A nanobody against bacterial thioredoxin

The surface we are looking at surrounds the active-site motif of a bacterial thioredoxin, where a tryptophan-bearing loop runs into a helix, with other loops alongside. Our nanobody covers it mainly with CDR2 and CDR3.

Here is the target: MAVQHINDDEYDKLVKEGKPLVVDFWAPWCGPCRMIGPIFEEISNTLGDKVTFAKINVDENQKAASQNGVTSIPSIIFFKDGKRIDTLIGAVPKPMLEQKIKAVFAIQ

And here is the starting nanobody: QVQLVESGGGSVQAGGSLRLSCAASGYTDSIYVYGWFRQAPGKEREGVAALWTGYDDTYYADSVKGRFTVSLDNAKNTVYLQMNSLKPEDTALYYCAAKGREGAGTRKWDGFAYWGQGTQVTVSA

Backbone model:
């Protein structure tokens, strides 16, 4: 199982570790978020050894979303070396999301 | 610019039904979510039901789940709220609202930027 379900404290720890990290900011009531969730999980099964995959429920965890200026969900935010390096807003097809993750982290 | 005009409010006995309509006009292609809110006298305005355009997906306040249904007729740019099994506590001024993708917020009922004038629903015991 590759996708971590995290809270604000775990988010802080993961970002500070500095390894490649992609975080899905979501909520259960968000239709597009529910569409992206399975896609995120599928990609984690193939790239999870190179990139840490996490999702954070913004209904229960507000600090990380606020700190990153998240104003719409789903938002997928990319981190490396303790820094936010890219953001993807909205639900996208699996090939596009997988290609984005590979490009951001220079995989392949 | 988006304009929203509600209709269909009225008085009904408990257990009855009403259907509210909200006609949307203007730049409606920009709308990400349509919502219904209500405000009873002396209370804060609260979210009731919402619909994601383009995803055919909805969400509701717990107090109305199973009794209220929100729907959209894209051809008429009209949002409906079907209210069944009405209770006296459903008495309120009902507002149609809408939000775009940018500034939609991370909270279930936040980010609604466009509002109608409201239509009164009164449920008698």
């Amino acid at each position: 199982m590759a996708v971590q379900h995290i809270n604000d404290d775990e988010y802080d720890k993961l970002v500070k570790e500095g390894k490649p990290l992609v975080v899905d900011f979501w909520a259960p009531w968000c239709g597009p978020c529910r569409m992206i969730g399975p896609i995120f999980e599928e990609i984690s099964n193939t790239l999870g050894d190179k990139v840490t995959f996490a999702k954070i429920n913004v209904d229960e965890n507000q600090k990380a979303a606020s700190q990153n200026g998240v104003t719409s969900i789903p938002s997928i935010i990319f981190f490396k070396d303790g820094k936010r390096i890219d953001t993807l807003i909205g639900a996208v097809p699996k090939p596009m999301l997988e290609q984005k993750i590979k490009a951001v982290f220079a995989i392949q | 610019q988006v304009q929203l005009v509600e209709s269909g409010g009225g008085s009904v006995q408990a257990g009855g039904s009403l259907r509210l309509s909200c006609a949307a006009s203007g730049y409606t292609d920009s709308i990400y979510v349509y919502g219904w809110f209500r405000q009873a006298p002396g209370k804060e305005r609260e979210g009731v039901a919402a619909l994601w355009t383009g995803y055919d997906d909805t969400y509701y306040a717990d107090s109305v789940k199973g009794r209220f249904t929100v729907s959209l007729d894209n051809a008429k740019n009209t949002v409906y709220l079907q209210m069944n099994s009405l209770k006296p506590e459903d008495t309120a001024l009902y507002y149609c609202a809408a939000k775009g993708r940018e500034g939609a917020g991370t909270r279930k009922w936040d980010g609604f930027a466009y509002w109608g004038q409201g239509t009164q629903v009164t449920v008698s015991a």

Numbering runs sequentially along each chain, without an antibody scheme. Nothing here is measured in a lab; structures and outcomes alike are computed.

At the start, the binder's W52 lies against target W29, C30 and P32 and hydrogen-bonds to the backbone of W29. Its Y32 touches target P32 and bonds to the backbone of I73, while CDR3 follows target V70 to S72. Every replacement is in the binder, and each variant is built on the current lead, initially this starting design.

We begin with Y59G+R107L. Y59 rests on target W29, while R107 forms a salt bridge with target D59, bonds to the backbone of V58 and touches Q62. Predicted affinity stands far below that of the current lead. No reliable pose emerges. Losing an aromatic ring and a charge could each matter, and we cannot separate them.

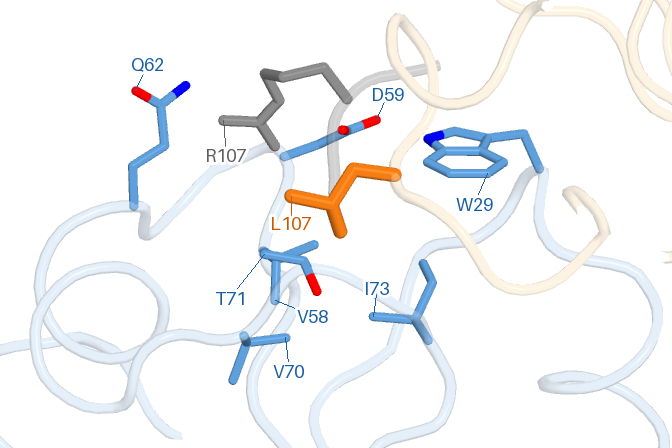
R107L beside target W29, V58, D59 and Q62, with the old side chain gray, the new one orange and target residues blue. Throughout, dashed lines are the polar contacts of just the one model drawn; the text follows the consensus of the predictions, so the two can differ.

Next, Y59N alone changes the tyrosine lying on target W29. With it in place, modelled binding is weaker than for the current lead. The pose is uncertain, but a small amide probably cannot match the broad face that tyrosine offers a tryptophan.

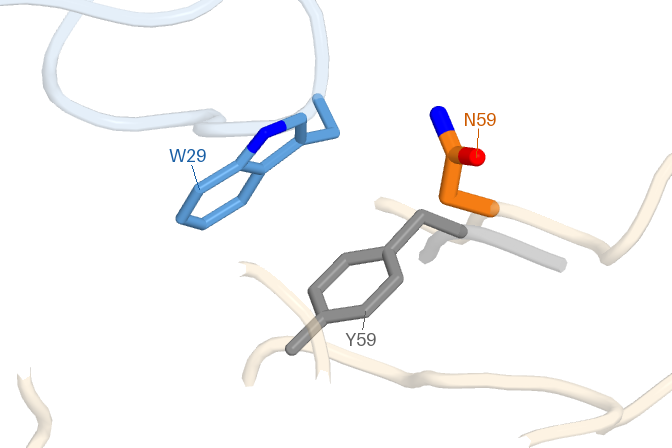
Y59N with target W29.

Now take D57T, in CDR2, where the aspartate touches target G31 and forms a salt bridge with R34. The predicted consequence for complex formation is a gain, and this becomes the current lead. T57 packs against both G31 and R34. Binder W52 and Y55 now reach G31 too, and T106 gains target T71, while R107 leaves Q62. A compact, neutral side chain may let CDR2 settle against the helix, outweighing the lost charge pair.

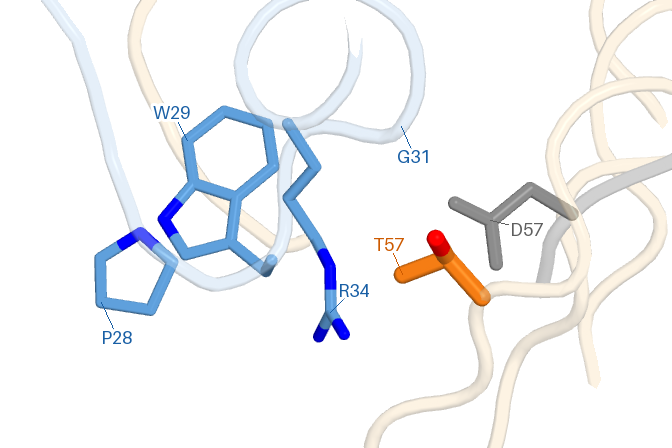
D57T with target P28, W29, G31 and R34.

K108R changes a CDR3 lysine that lies against target W29. It yields a binder expected to grip far less firmly than the current lead. No dependable pose is found. The charge is retained, so the bulkier, flat tip of arginine may be the difficulty.

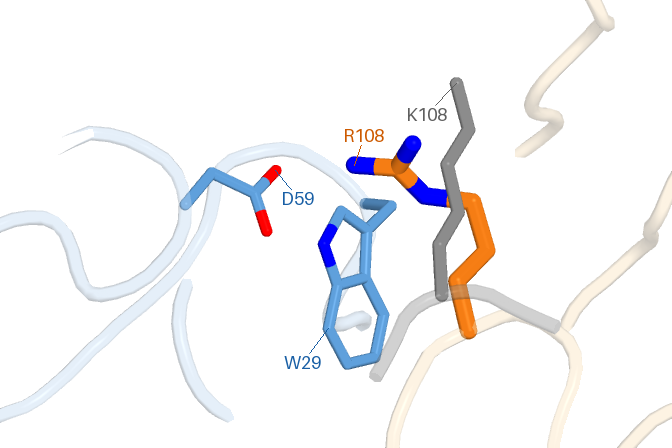
K108R near target W29 and D59, with the variant laid onto the earlier design's pose.

T106R replaces the threonine nestled against target V70, T71 and S72. According to the prediction, it makes the binder much worse at holding the target. The arginine only grazes W29 and T71, suggesting that a long, charged chain cannot sit where the short threonine does.

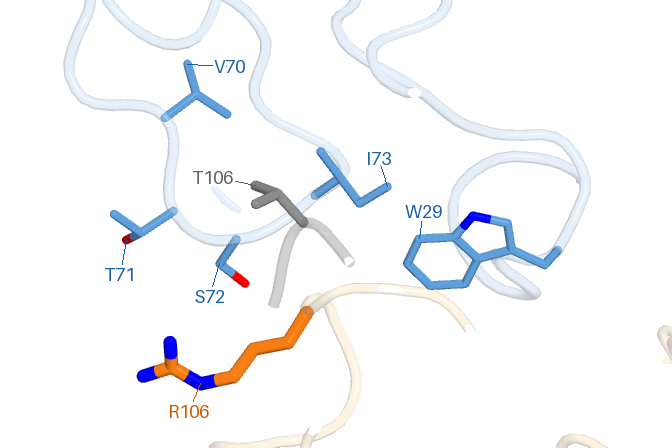
T106R with target W29 and the stretch from V70 to I73.

K108V returns to the lysine on target W29, this time with a short hydrophobic residue. Computed affinity falls far below that of the current lead, and the pose cannot be trusted. Since arginine also fares badly, lysine's combination of reach, slenderness and charge may be what counts.

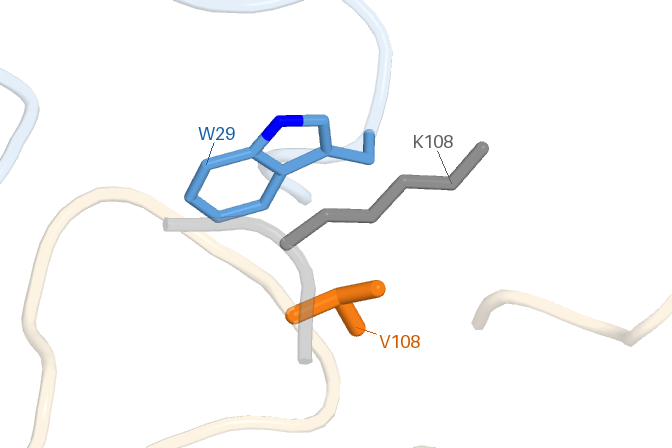
K108V with target W29.

Y55S removes the CDR2 ring covering target G31, P32 and M35. With serine there, predicted binding is weaker than for the current lead. S55 keeps no consistent contact, and is presumably too small and polar to cover this nonpolar patch.

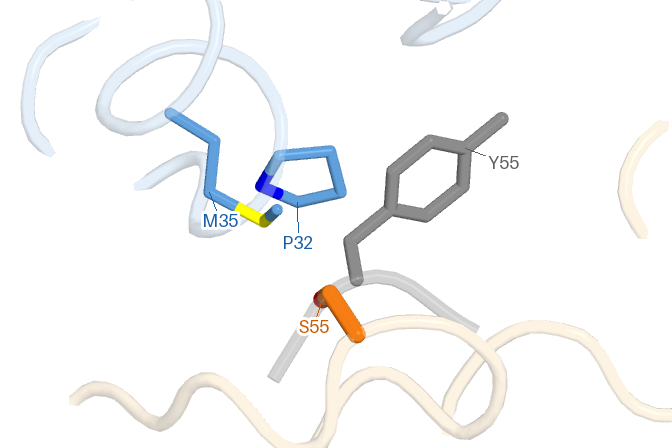
Y55S with target P32 and M35, the old binder laid onto the new pose.

T57R changes the threonine now sitting against target G31 and R34. The modelled effect on complex formation is a large loss. There is no reliable pose to inspect, but a long, positive side chain could both crowd the helix and repel R34.

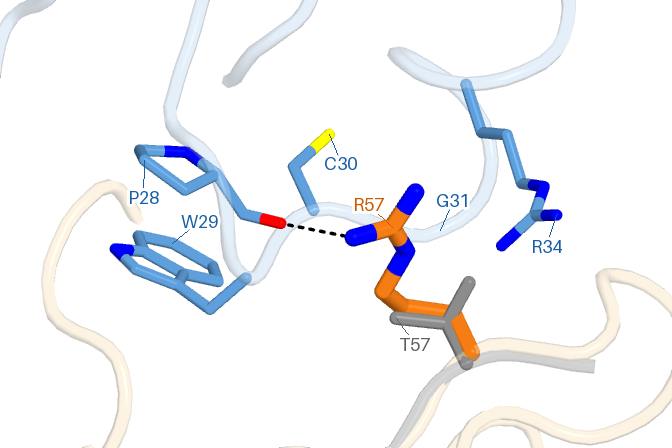
T57R with target P28, W29, C30, G31 and R34.

Consider Y59N+R107S. Y59 lies on target W29, which R107 only brushes in the current lead. The pair gives a binder predicted to grip less firmly. N59 touches W29 and hydrogen-bonds to its backbone, S107 remains marginal, and binder Y32 picks up target P32. The result echoes Y59N alone, suggesting that a hydrogen bond does not make up for the ring, although the serine may contribute.

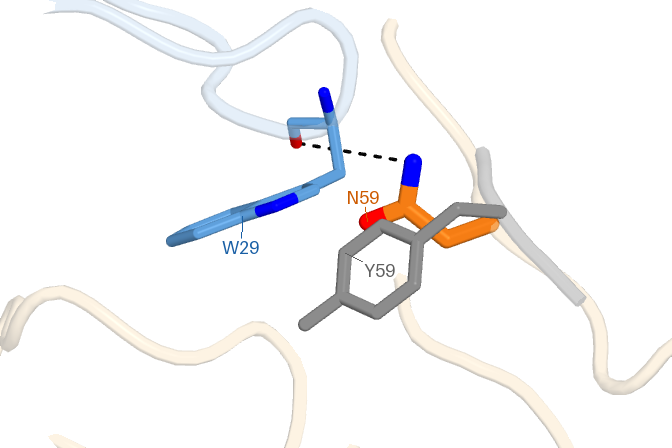
Y59N, from the variant also carrying R107S, with target W29.

R107K swaps that same arginine, at the fringe of target W29, for another positive residue. In the prediction, the binder is about as good at holding the target as the current lead, which we keep. K107 skims W29 and Q62, so the position seems peripheral enough to accept either.

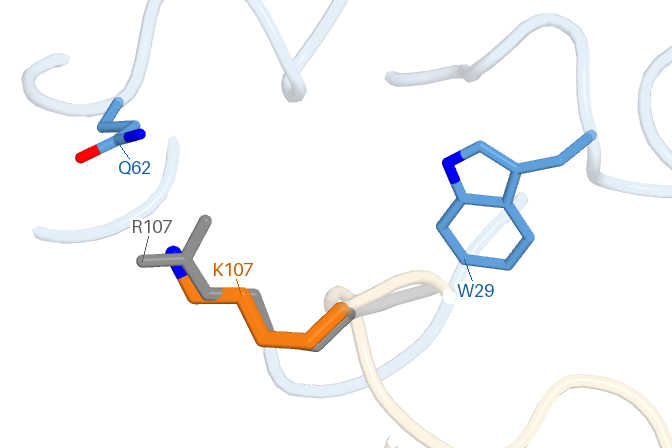
R107K with target W29 and Q62.

Y55V+A104E alters the tyrosine over target G31, P32 and M35, and a CDR3 alanine just grazing T71 and S72. Expected affinity lies below that of the current lead. V55 keeps P32 and M35 but not G31, E104 meets S72, and binder W52 loses its bond to the W29 backbone. A smaller residue at 55 may loosen CDR2, though either replacement could be responsible.

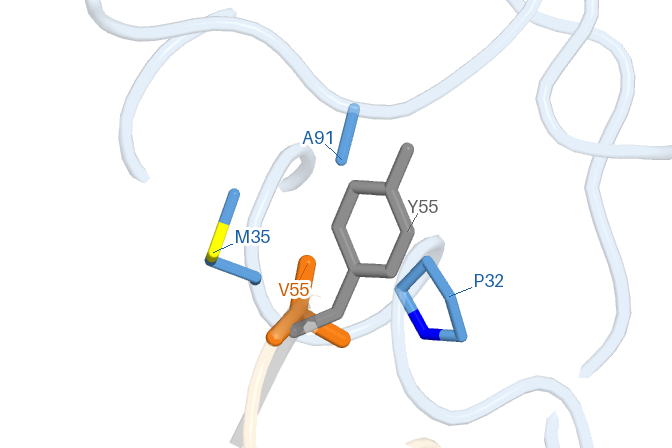
Y55V with target P32, M35 and A91, the old binder laid onto the new pose.

G105P replaces a CDR3 glycine in light contact with target W29, T71, S72 and I73. With proline in place, predicted binding is stronger, and we carry it forward. P105 itself hardly touches the target. Its neighbor A104, however, now packs against W29 and C30 and makes a backbone-to-backbone hydrogen bond with I73, while W52 gives up packing on W29 and T106 leaves S72. Proline restricts the backbone, and may hold the loop in a shape that seats A104.

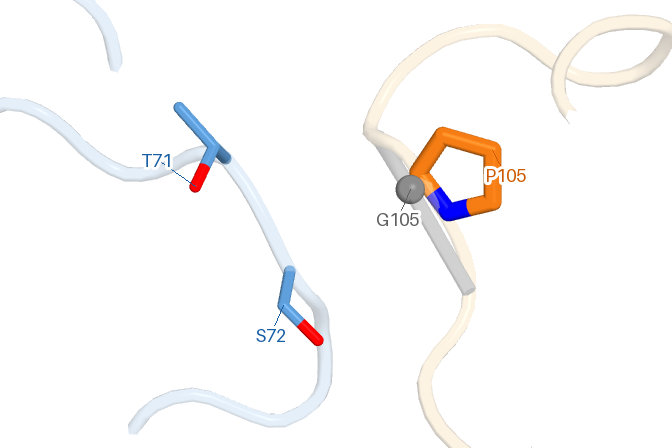
G105P with target T71 and S72.

We revisit K108R on this new background, where the lysine still rests on target W29. The computed consequence is a loss, smaller than before. R108 does stay against W29, so the contacts alone do not explain it.

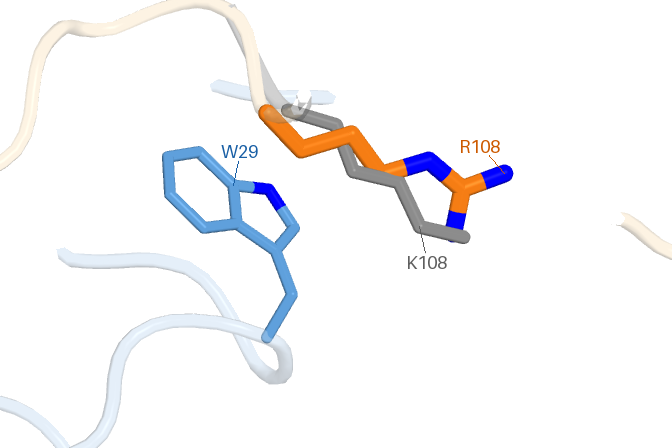
K108R, in the proline-bearing design, with target W29.

A104Y+T106M enlarges the alanine tucked against target W29, C30 and I73 and the threonine on V70 and T71. The resulting binder is predicted to grip less firmly than the current lead. Y104 keeps the backbone bond to I73 but trades the alanine's packing for P32, while M106 retains its partners and adds V58. The ring may not fit the alanine's niche, but neither replacement is isolated.

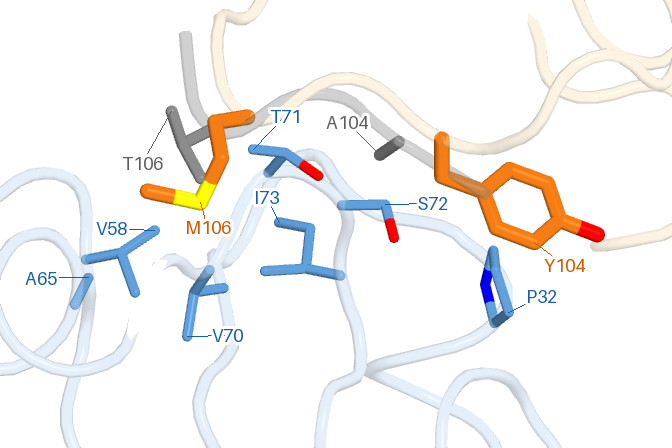
A104Y+T106M with target P32, V58, A65 and V70 to I73.

A104N+K108F changes that alanine beside target W29, C30 and I73, along with the lysine on W29. According to the prediction, the binder becomes much worse at holding the target, with no credible pose. This fits the earlier sensitivity of position 108, though crowding at 104 is also possible.

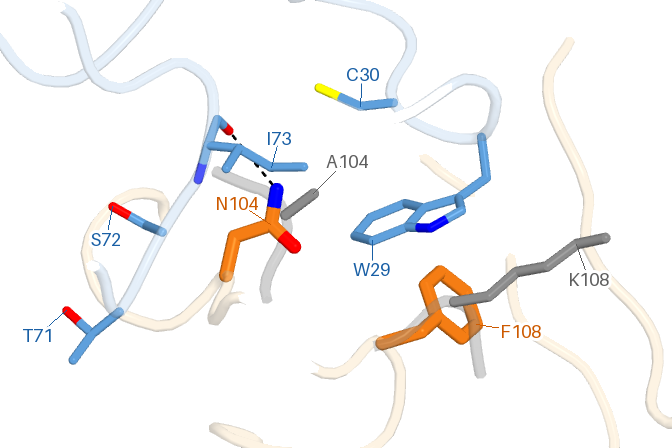
A104N+K108F with target W29, C30, T71, S72 and I73.

In G103E+R107K, the glycine lies at the edge of target S72 and I73, and the arginine skims W29 and Q62. Predicted affinity stands above that of the current lead, and both replacements are kept. E103 only brushes S72 and I73, and K107 only W29, so the contacts offer no explanation. R107K alone made little difference on an earlier lead, which hints at the glutamate, perhaps through loop shape, but G103E is untested alone.

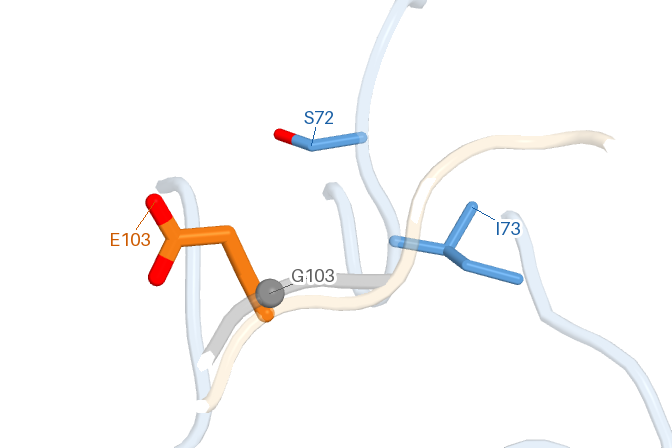
G103E with target S72 and I73.

Y55I+K107F changes the tyrosine on target G31, P32 and M35 and the lysine grazing W29. With both in place, modelled binding is far weaker than for the current lead, and no firm pose emerges. Isoleucine may cover the helix poorly, or phenylalanine may disturb CDR3; the pair cannot tell us which.

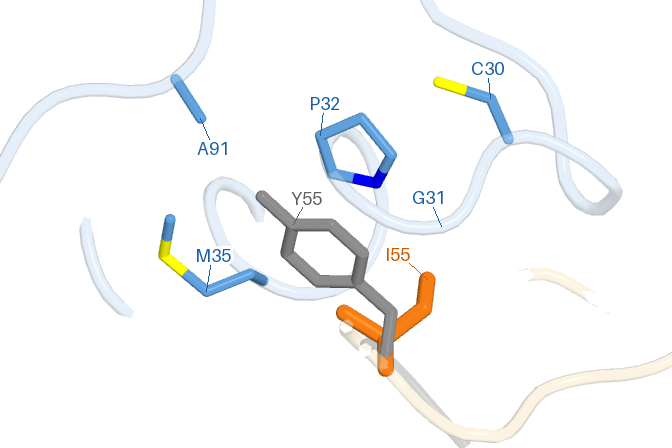
Y55I with target G31, P32, M35 and neighbors, the variant laid onto the earlier design's pose.

E102K+K108R reverses the charge of a glutamate resting on target P32 and replaces the lysine on W29. The predicted effect on complex formation is a large loss, with the pose unresolved. K108R is already unfavorable alone, so we learn little about E102K itself.

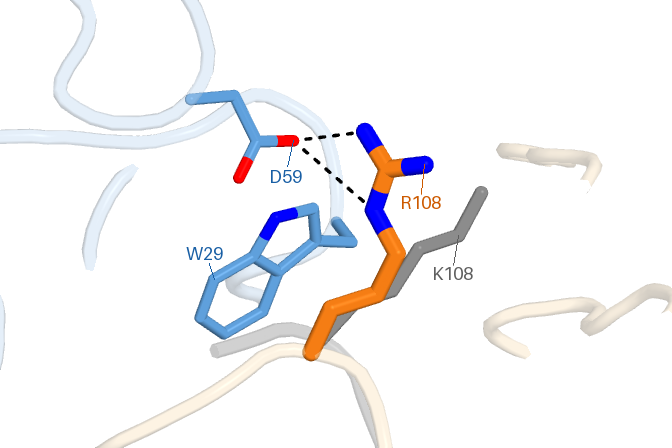
K108R, from the variant also carrying E102K, with target W29 and D59.

The best design overall therefore carries D57T+G103E+G105P+R107K. Its predicted binding is far better than that of the start, although the modelled interface is only moderately certain.

Here is its sequence: QVQLVESGGGSVQAGGSLRLSCAASGYTDSIYVYGWFRQAPGKEREGVAALWTGYDTTYYADSVKGRFTVSLDNAKNTVYLQMNSLKPEDTALYYCAAKGREEAPTKKWDGFAYWGQGTQVTVSA

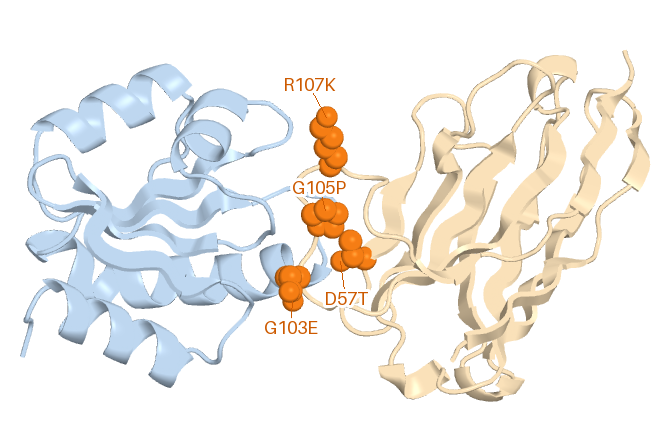
The whole final complex, with the target pale blue, the binder pale orange and side chains that differ from the start as orange spheres.

So what does this thioredoxin want from a binder? Around target W29, the predictions favor an aromatic tyrosine at binder position 59, specifically lysine at 108, and a small alanine at 104 whose backbone pairs with target I73. Along the helix from G31 to M35, they favor a broad tyrosine at 55 and a compact, neutral threonine at 57. Binder W52 and E102 also sit against this helix, though the first is never varied and the second never alone.

In CDR3, the predictions favor a short threonine at 106 against target V70 and T71, and proline at 105, apparently for loop shape. Glutamate at 103 with lysine at 107 helps as a pair, for reasons that remain unclear. They argue against arginine at 57, 106 or 108, against shrinking the tyrosines at 55 and 59, and, more tentatively, against enlarging 104. On this surface, close fit appears to count for more than keeping a salt bridge.